# Fitting a nanobody to the active-site face of thioredoxin

The active-site face of this Bacillota thioredoxin poses a problem of mixed chemistry. A tryptophan, a methionine and prolines lie beside charged side chains and exposed backbone. A binder must cover nonpolar surface while compensating the polar groups it takes away from water.

Target sequence: MAITNVTDQNFAKETAEGLVLADFWAPWCGPCKMIAPVLEEIDGEMEDKVQIVKLDVDENQETAGKYGVMSIPTLLLFKDGNVVDQVIGFQPKEALVDLINKHA

Starting nanobody: DVQLVESGGGLVQPGGSLRLSCAASGFTLAENIMGWFRQAPGKEREFIGAIKVKYGFTFYAISEKGRFTISRDNSKNTLYLQMNSLRPEDTAVYYCAKAATTDRDDEDDFAYWGQGTLVTVSS

Computed backbone of the complex, before any changes:
């Protein structure tokens, strides 16, 4: 499944089931743009294990506020609708793969 | 006129902390993207991080190791840089900067700069 852009209106639905990695980002954020190709690699390699969604915090402050996201990029890992792990700031692919596998 | 005045620099021992301030005038801080930079003697200016002030979202240079935190007080029109666990290599002139636009996607688009405040980390 391809990486999906989500909004305040559908975030809860899109993170409700299975293992979902949610990327909180913004267009003005350089490190957020550098993590994007890493997420594409993970999506291609781990599509059976994790769904990746992206939320633009400039357009979706309600969800960012709900989860207390202040520093970007922030990645929250959901398992069946509950946050089970997180990463704040840029991380290499291996760290993200390890995080996903820990909860798979 | 856009003006930025940094303060709070000085001499600090290794392991110490400082909080730098950036007082803004001629514009409302909350409507802008602001950044912190530094320049050590003989070195190129180095990006530290930025904040979209209205909502408080921050990002930091990839090389940043979590010792520095950007914040602001919109009621005082002031930006801050909290620096912890300071080391001699943090010795530099620190600058705050304002982005040219409110809708930028590149850390190189900072157009307005303060005069800088010197931080010296030495025993």
């Amino acid at each position: 499944m391809a990486i999906t852009n989500v909004t305040d209106q559908n975030f809860a639905k899109e993170t409700a089931e299975g293992l979902v990695l949610a990327d909180f980002w913004a267009p003005w954020c350089g490190p957020c743009k550098m993590i994007a190709p890493v997420l594409e690699e993970i999506d291609g390699e781990m599509e059976d294990k994790v769904q990746i969604v992206k939320l633009d915090v400039d357009e979706n402050q309600e969800t960012a506020g709900k989860y207390g996201v202040m520093s970007i990029p922030t990645l929250l890992l959901f398992k069946d609708g509950n946050v089970v792990d997180q990463v704040i700031g840029f991380q290499p692919k291996e760290a993200l793969v390890d995080l996903i596998n820990k909860h798979a | 006129d856009v003006q930025l005045v940094e303060s709070g620099g000085g001499l600090v021992q290794p392991g110490g902390s400082l909080r730098l301030s950036c007082a803004a005038s001629g514009f409302t801080l909350a409507e802008n993207i602001m950044g912190w930079f530094r320049q050590a003697p003989g070195k190129e200016r180095e990006f530290i991080g930025a904040i979209k002030v209205k909502y408080g979202f921050t990002f930091y240079a990839i090389s940043e190791k979590g010792r520095f935190t950007i914040s602001r007080d919109n009621s005082k029109n002031t930006l801050y840089l909290q620096m912890n666990s300071l080391r001699p290599e943090d010795t530099a002139v620190y600058y705050c900067a304002k982005a040219a636009t409110t809708d930028r996607d590149d850390e190189d688009d900072f157009a307005y700069w303060g005069q800088g405040t010197l931080v010296t980390v030495s025993s």

All structures and binding effects here are computed, and none is measured. Numbering runs sequentially along each chain, without an antibody scheme. Each round mutates the current lead, the best design so far, and is judged against it.

In the starting model, the nanobody's CDR2 loop makes most of the contacts. Its K52 forms a salt bridge with target D58, F57 and F59 cover nonpolar surface, and T58 pairs its backbone with target M70 and I72.

## CDR2 and CDR3 around target W28

Round 1 combines T58->Y + D105->L, in CDR2 and CDR3 respectively, and the variant's predicted affinity comes out far behind the starting design. Beforehand, T58 makes its backbone pairing and D105 has a backbone hydrogen bond to target K33. The variant cannot be placed reliably on the target. A bulky tyrosine may disturb the pairing, but the mutations' effects cannot be separated.

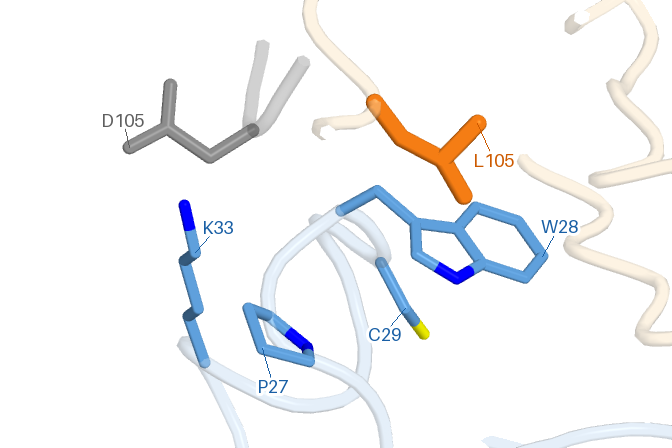
D105->L near target P27, W28, C29 and K33, with the variant laid onto the earlier pose (old side chain gray, new one orange, target residues blue). The close-ups each come from a single predicted structure, whose polar contacts are dashed; the text goes by what most predictions agree on, which may be fewer bonds.

In round 2, where K52->S + Y55->G is made in CDR2, predicted affinity slips. In the current lead, K52 lies against target W28 and pairs with D58, while Y55 rests on target Q61. No dependable pose emerges with the smaller residues, which plausibly cannot reach those partners.

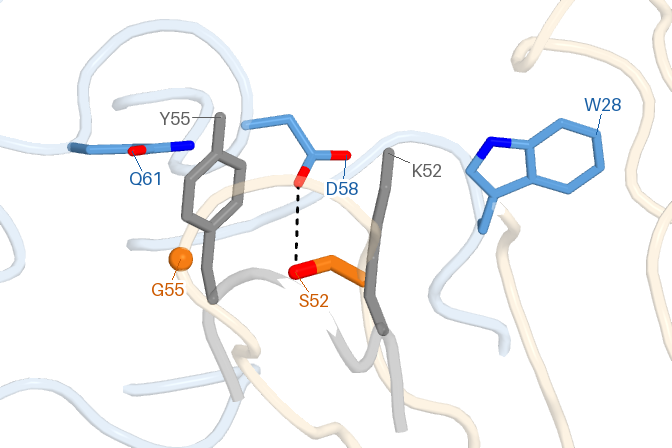
K52->S + Y55->G beside target W28, D58 and Q61.

Round 3 tests K52->G alone, and modeling suggests that it loosens binding. The pose is again uncertain, but losing lysine is enough to incur a cost. Its hydrocarbon stem and positive tip seem suited to the target's neighboring tryptophan and aspartate. The starting design remains the current lead.

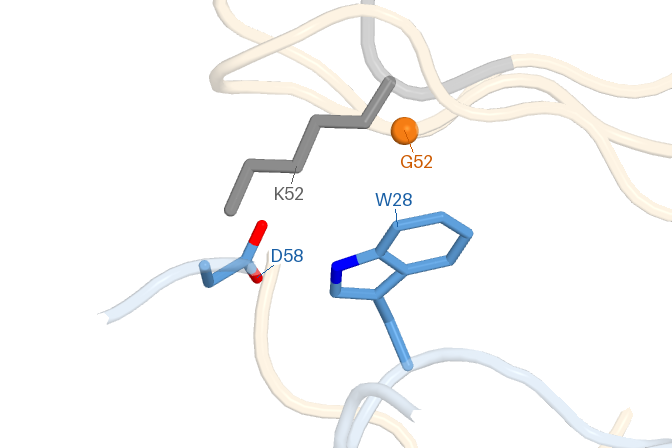
K52->G beside target W28 and D58.

## CDR3 and the active-site loop

Round 4 makes R104->Y in CDR3, and predicted affinity comes out ahead, so the mutation is kept. Arginine only grazes target P27 and W28, and tyrosine finds no consistent partner. The contacts do not explain this gain.

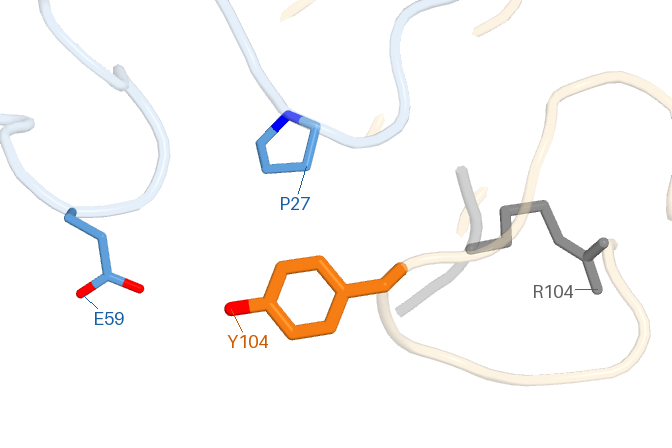
R104->Y with target P27 and E59.

With D105->V in round 5, predicted affinity climbs sharply, and this variant becomes the current lead. Aspartate only brushes target W28 by this stage, whereas valine's backbone hydrogen-bonds to the backbone of target W28 and G30. Binder Y104 also settles against target G30 and K33. Replacing a charge with a compact nonpolar group may let CDR3 sit closer. That apparently outweighs the contacts that binder F57, F59 and I62 lose with target W28, I72 and P31, respectively.

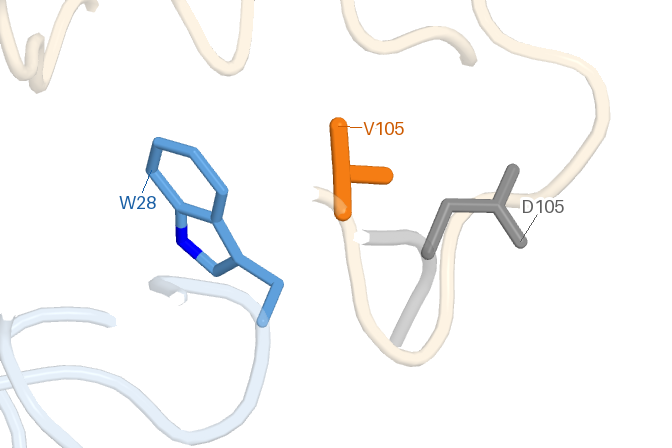
D105->V beside target W28, with the old binder laid onto the new pose.

## CDR2 near target M70, and CDR1

Round 6 pairs G56->S + F57->V in CDR2, and modeling suggests much looser binding. In the current lead, G56 skims target M70 and F57 covers target V57, A64 and M70. The variant has no trustworthy pose. Valine may be too short for this patch, or the loop may need glycine's flexibility. Neither mutation is kept.

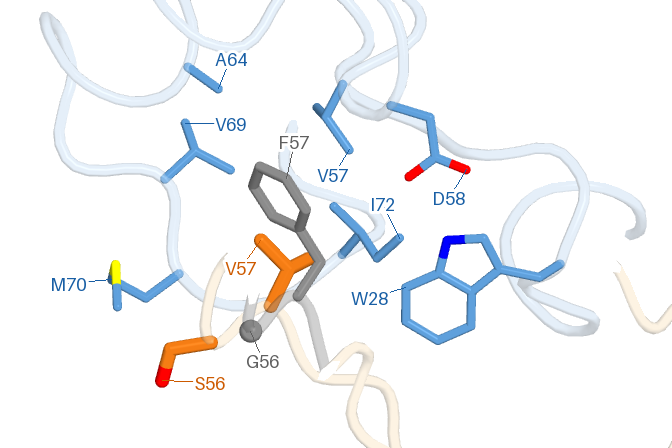
G56->S + F57->V among target residues including V57, A64, V69 and M70.

Round 7 makes A30->S in CDR1, and predicted affinity comes out even. Neither residue keeps in contact with the target, which probably explains the indifference. The current lead retains alanine.

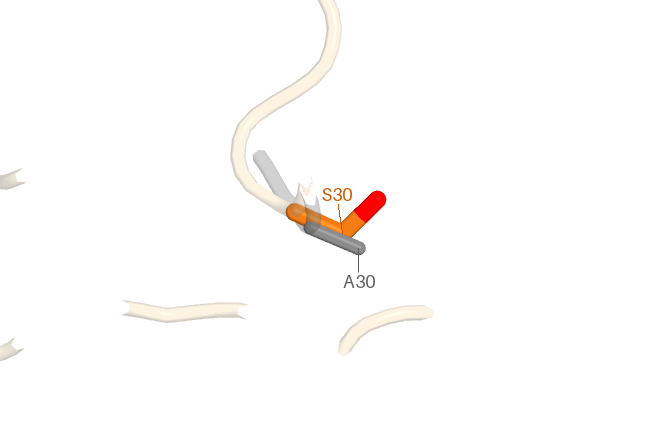
A30->S, with no target residue close enough to draw.

## CDR3 positions 103 and 104

Where Y104->H is made in round 8, predicted affinity slips. Tyrosine lies against both target G30 and K33, while histidine keeps only K33. The smaller, more polar ring seems to cover the start of this target helix less well.

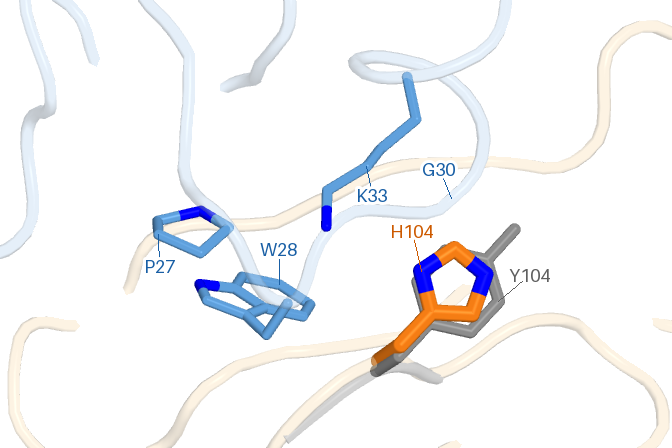
Y104->H with target P27, W28, G30 and K33.

In round 9, the modeled complex suggests that D103->E leaves binding about the same. Both acids make only glancing contact with target P27 and W28, so the extra methylene appears to add little. Aspartate stays.

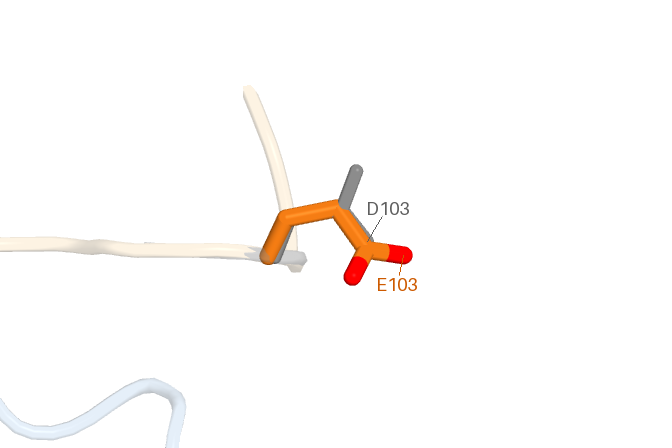
D103->E, with no target residue near enough to show.

Round 10 tries D103->W, and predicted affinity comes out far behind. Aspartate's light touch on target P27 and W28 gives way to a complex with no reliable pose. Since glutamate is tolerated, the loop may need the charge or lack room for a large ring.

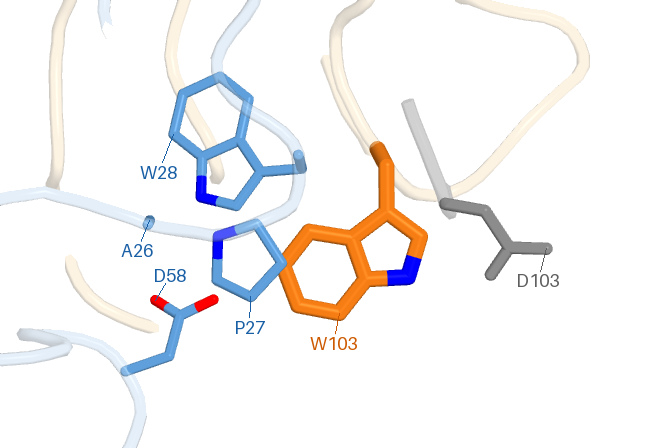
D103->W laid onto the earlier pose, near target A26, P27, W28 and D58.

With Y104->F in round 11, predicted affinity drops. Both rings rest on target G30 and K33, so the contacts do not account for the difference. Tyrosine's hydroxyl may help through solvation or loop shape, and Y104 stays.

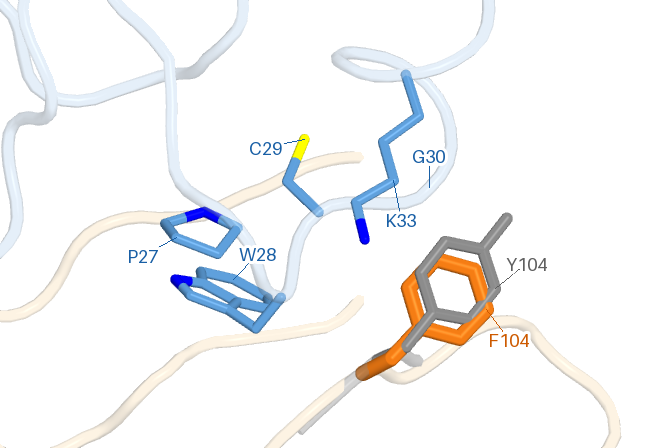
Y104->F with target P27, W28, C29, G30 and K33.

## The polar contacts of CDR2

In round 12, the modeled complex suggests that T58->A tightens binding, and alanine is carried forward. Backbone pairing with target M70 and I72 survives, although threonine's side-chain hydrogen bond to the M70 backbone disappears. A smaller residue may let the paired backbones fit more comfortably, which would also be consistent with the tyrosine variant of round 1.

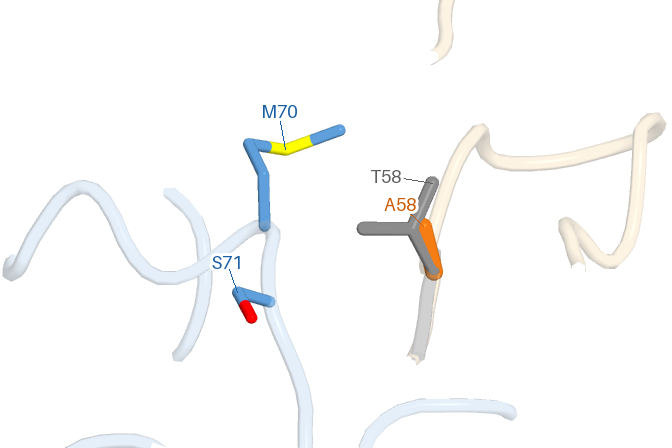
T58->A beside target M70 and S71.

Round 13 combines L29->F + Y55->T, and predicted affinity comes out ahead, so both join the current lead. Position 29 in CDR1 has no lasting target contact before or after. Position 55 trades packing against target Q61 for a hydrogen bond to target D58, against which binder K52 now packs as well. This polar cluster is a plausible source of the gain, but neither mutation is tested alone.

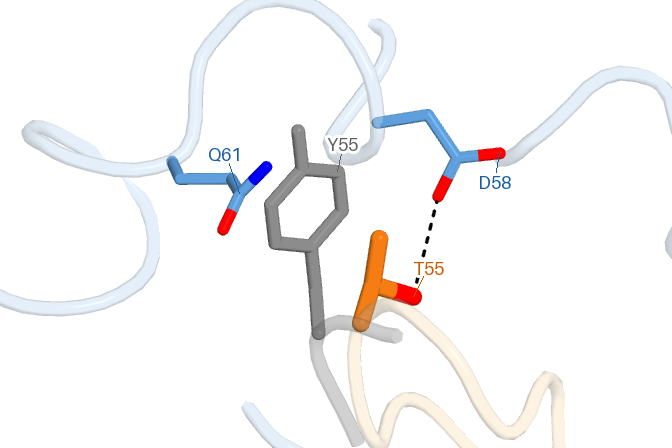
Y55->T with target D58 and Q61.

## Across the interface, from target W28 to M70

Where T55->S + Y104->D is made in round 14, predicted affinity falls steeply. Serine keeps the hydrogen bond to target D58, though binder K52 loses its packing there. Aspartate gains a backbone hydrogen bond with target W28 but gives up tyrosine's contacts with target G30 and K33. Losing the ring may be the larger cost, although serine could contribute.

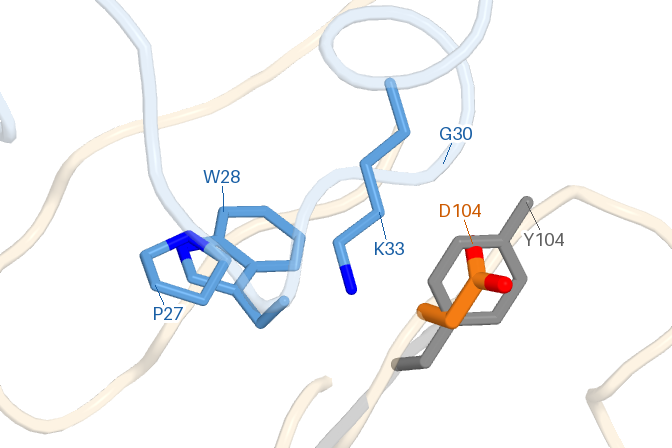
Y104->D with target P27, W28, G30 and K33.

In round 15, the modeled complex suggests that I33->E in CDR1 greatly loosens binding. Glutamate still lies against target W28, and framework I62 gains contact with target M34, but the salt bridge from binder K52 to target D58 is lost. A carboxylate is probably costly to bury against tryptophan, and it may compete for the lysine.

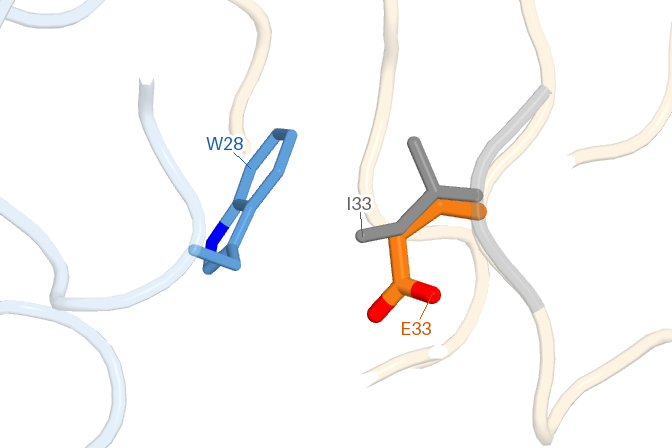
I33->E beside target W28.

Round 16 makes T55->H + V105->F, and predicted affinity comes out behind. Histidine leaves target D58 to hydrogen-bond and pack with Q61. Phenylalanine keeps valine's backbone bonds and adds packing against target W28, C29 and P31. Binder F57, F59 and Y60 gain contacts with target W28, P73 and S71, respectively. However, binder I33 leaves target W28, and K52 loses both its packing and its salt bridge with target D58. Those losses seem to outweigh the additions, though neither mutation can be singled out.

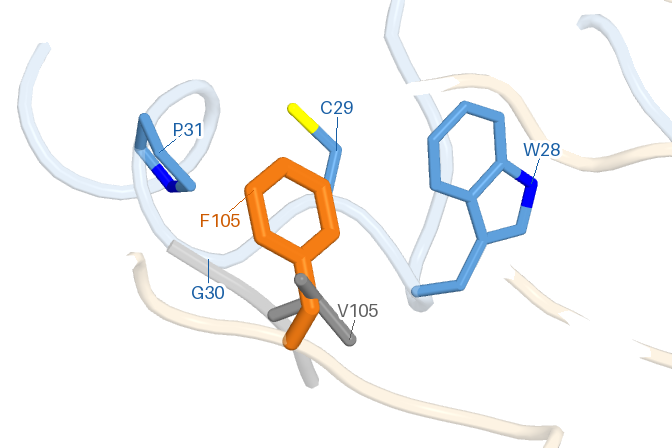
V105->F with target W28, C29, G30 and P31.

With F57->L in round 17, predicted affinity falls sharply. Phenylalanine spans target V57, Q61, A64, V69 and M70, whereas leucine shifts to V69, M70, S71 and I72. Binder Y60 gains contact with target S71, and T55 exchanges its hydrogen bond to target D58 for packing against Q61. Hydrophobicity alone appears insufficient here without the ring's reach and flat shape.

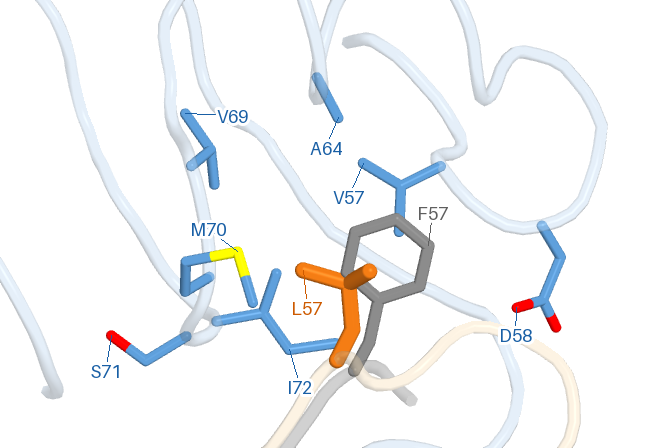
F57->L among target residues including V57, A64, V69, M70 and I72.

## What this surface asks of a binder

The best design is the one from round 13, predicted to bind far better than the start. It carries L29->F + Y55->T + T58->A + R104->Y + D105->V.

Final nanobody: DVQLVESGGGLVQPGGSLRLSCAASGFTFAENIMGWFRQAPGKEREFIGAIKVKTGFAFYAISEKGRFTISRDNSKNTLYLQMNSLRPEDTAVYYCAKAATTDYVDEDDFAYWGQGTLVTVSS

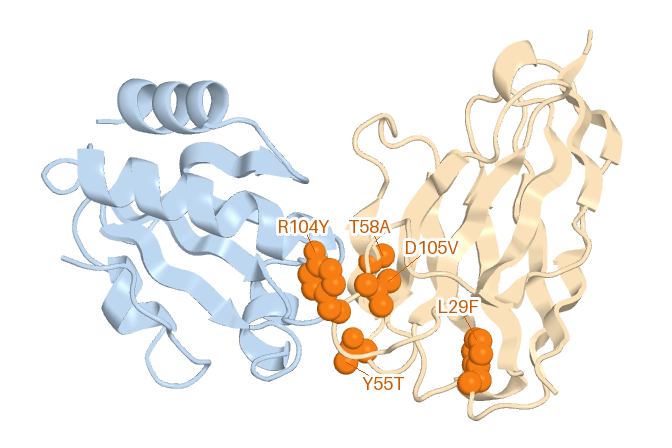
The whole final complex, with the target pale blue, the binder pale orange and side chains that differ from the start as orange spheres.

The predictions favor backbone pairing through compact residues: A58 against target M70 and I72, and V105 against target W28 and G30. They favor phenylalanine at 57 over the target's M70 patch, tyrosine at 104 against target G30 and K33, and nonpolar I33 against target W28. Target D58 is best served by a salt bridge from K52, accompanied in the final model by a hydrogen bond from T55. Binder F59 covers target W28, C29, P31 and I72, and I62 meets target F90, though neither position is varied.

The predictions argue against an acid at binder position 33, tryptophan at 103, an aliphatic residue at 57, and removing lysine 52. They also caution against bulk that adds contacts while the salt bridge to target D58 is lost.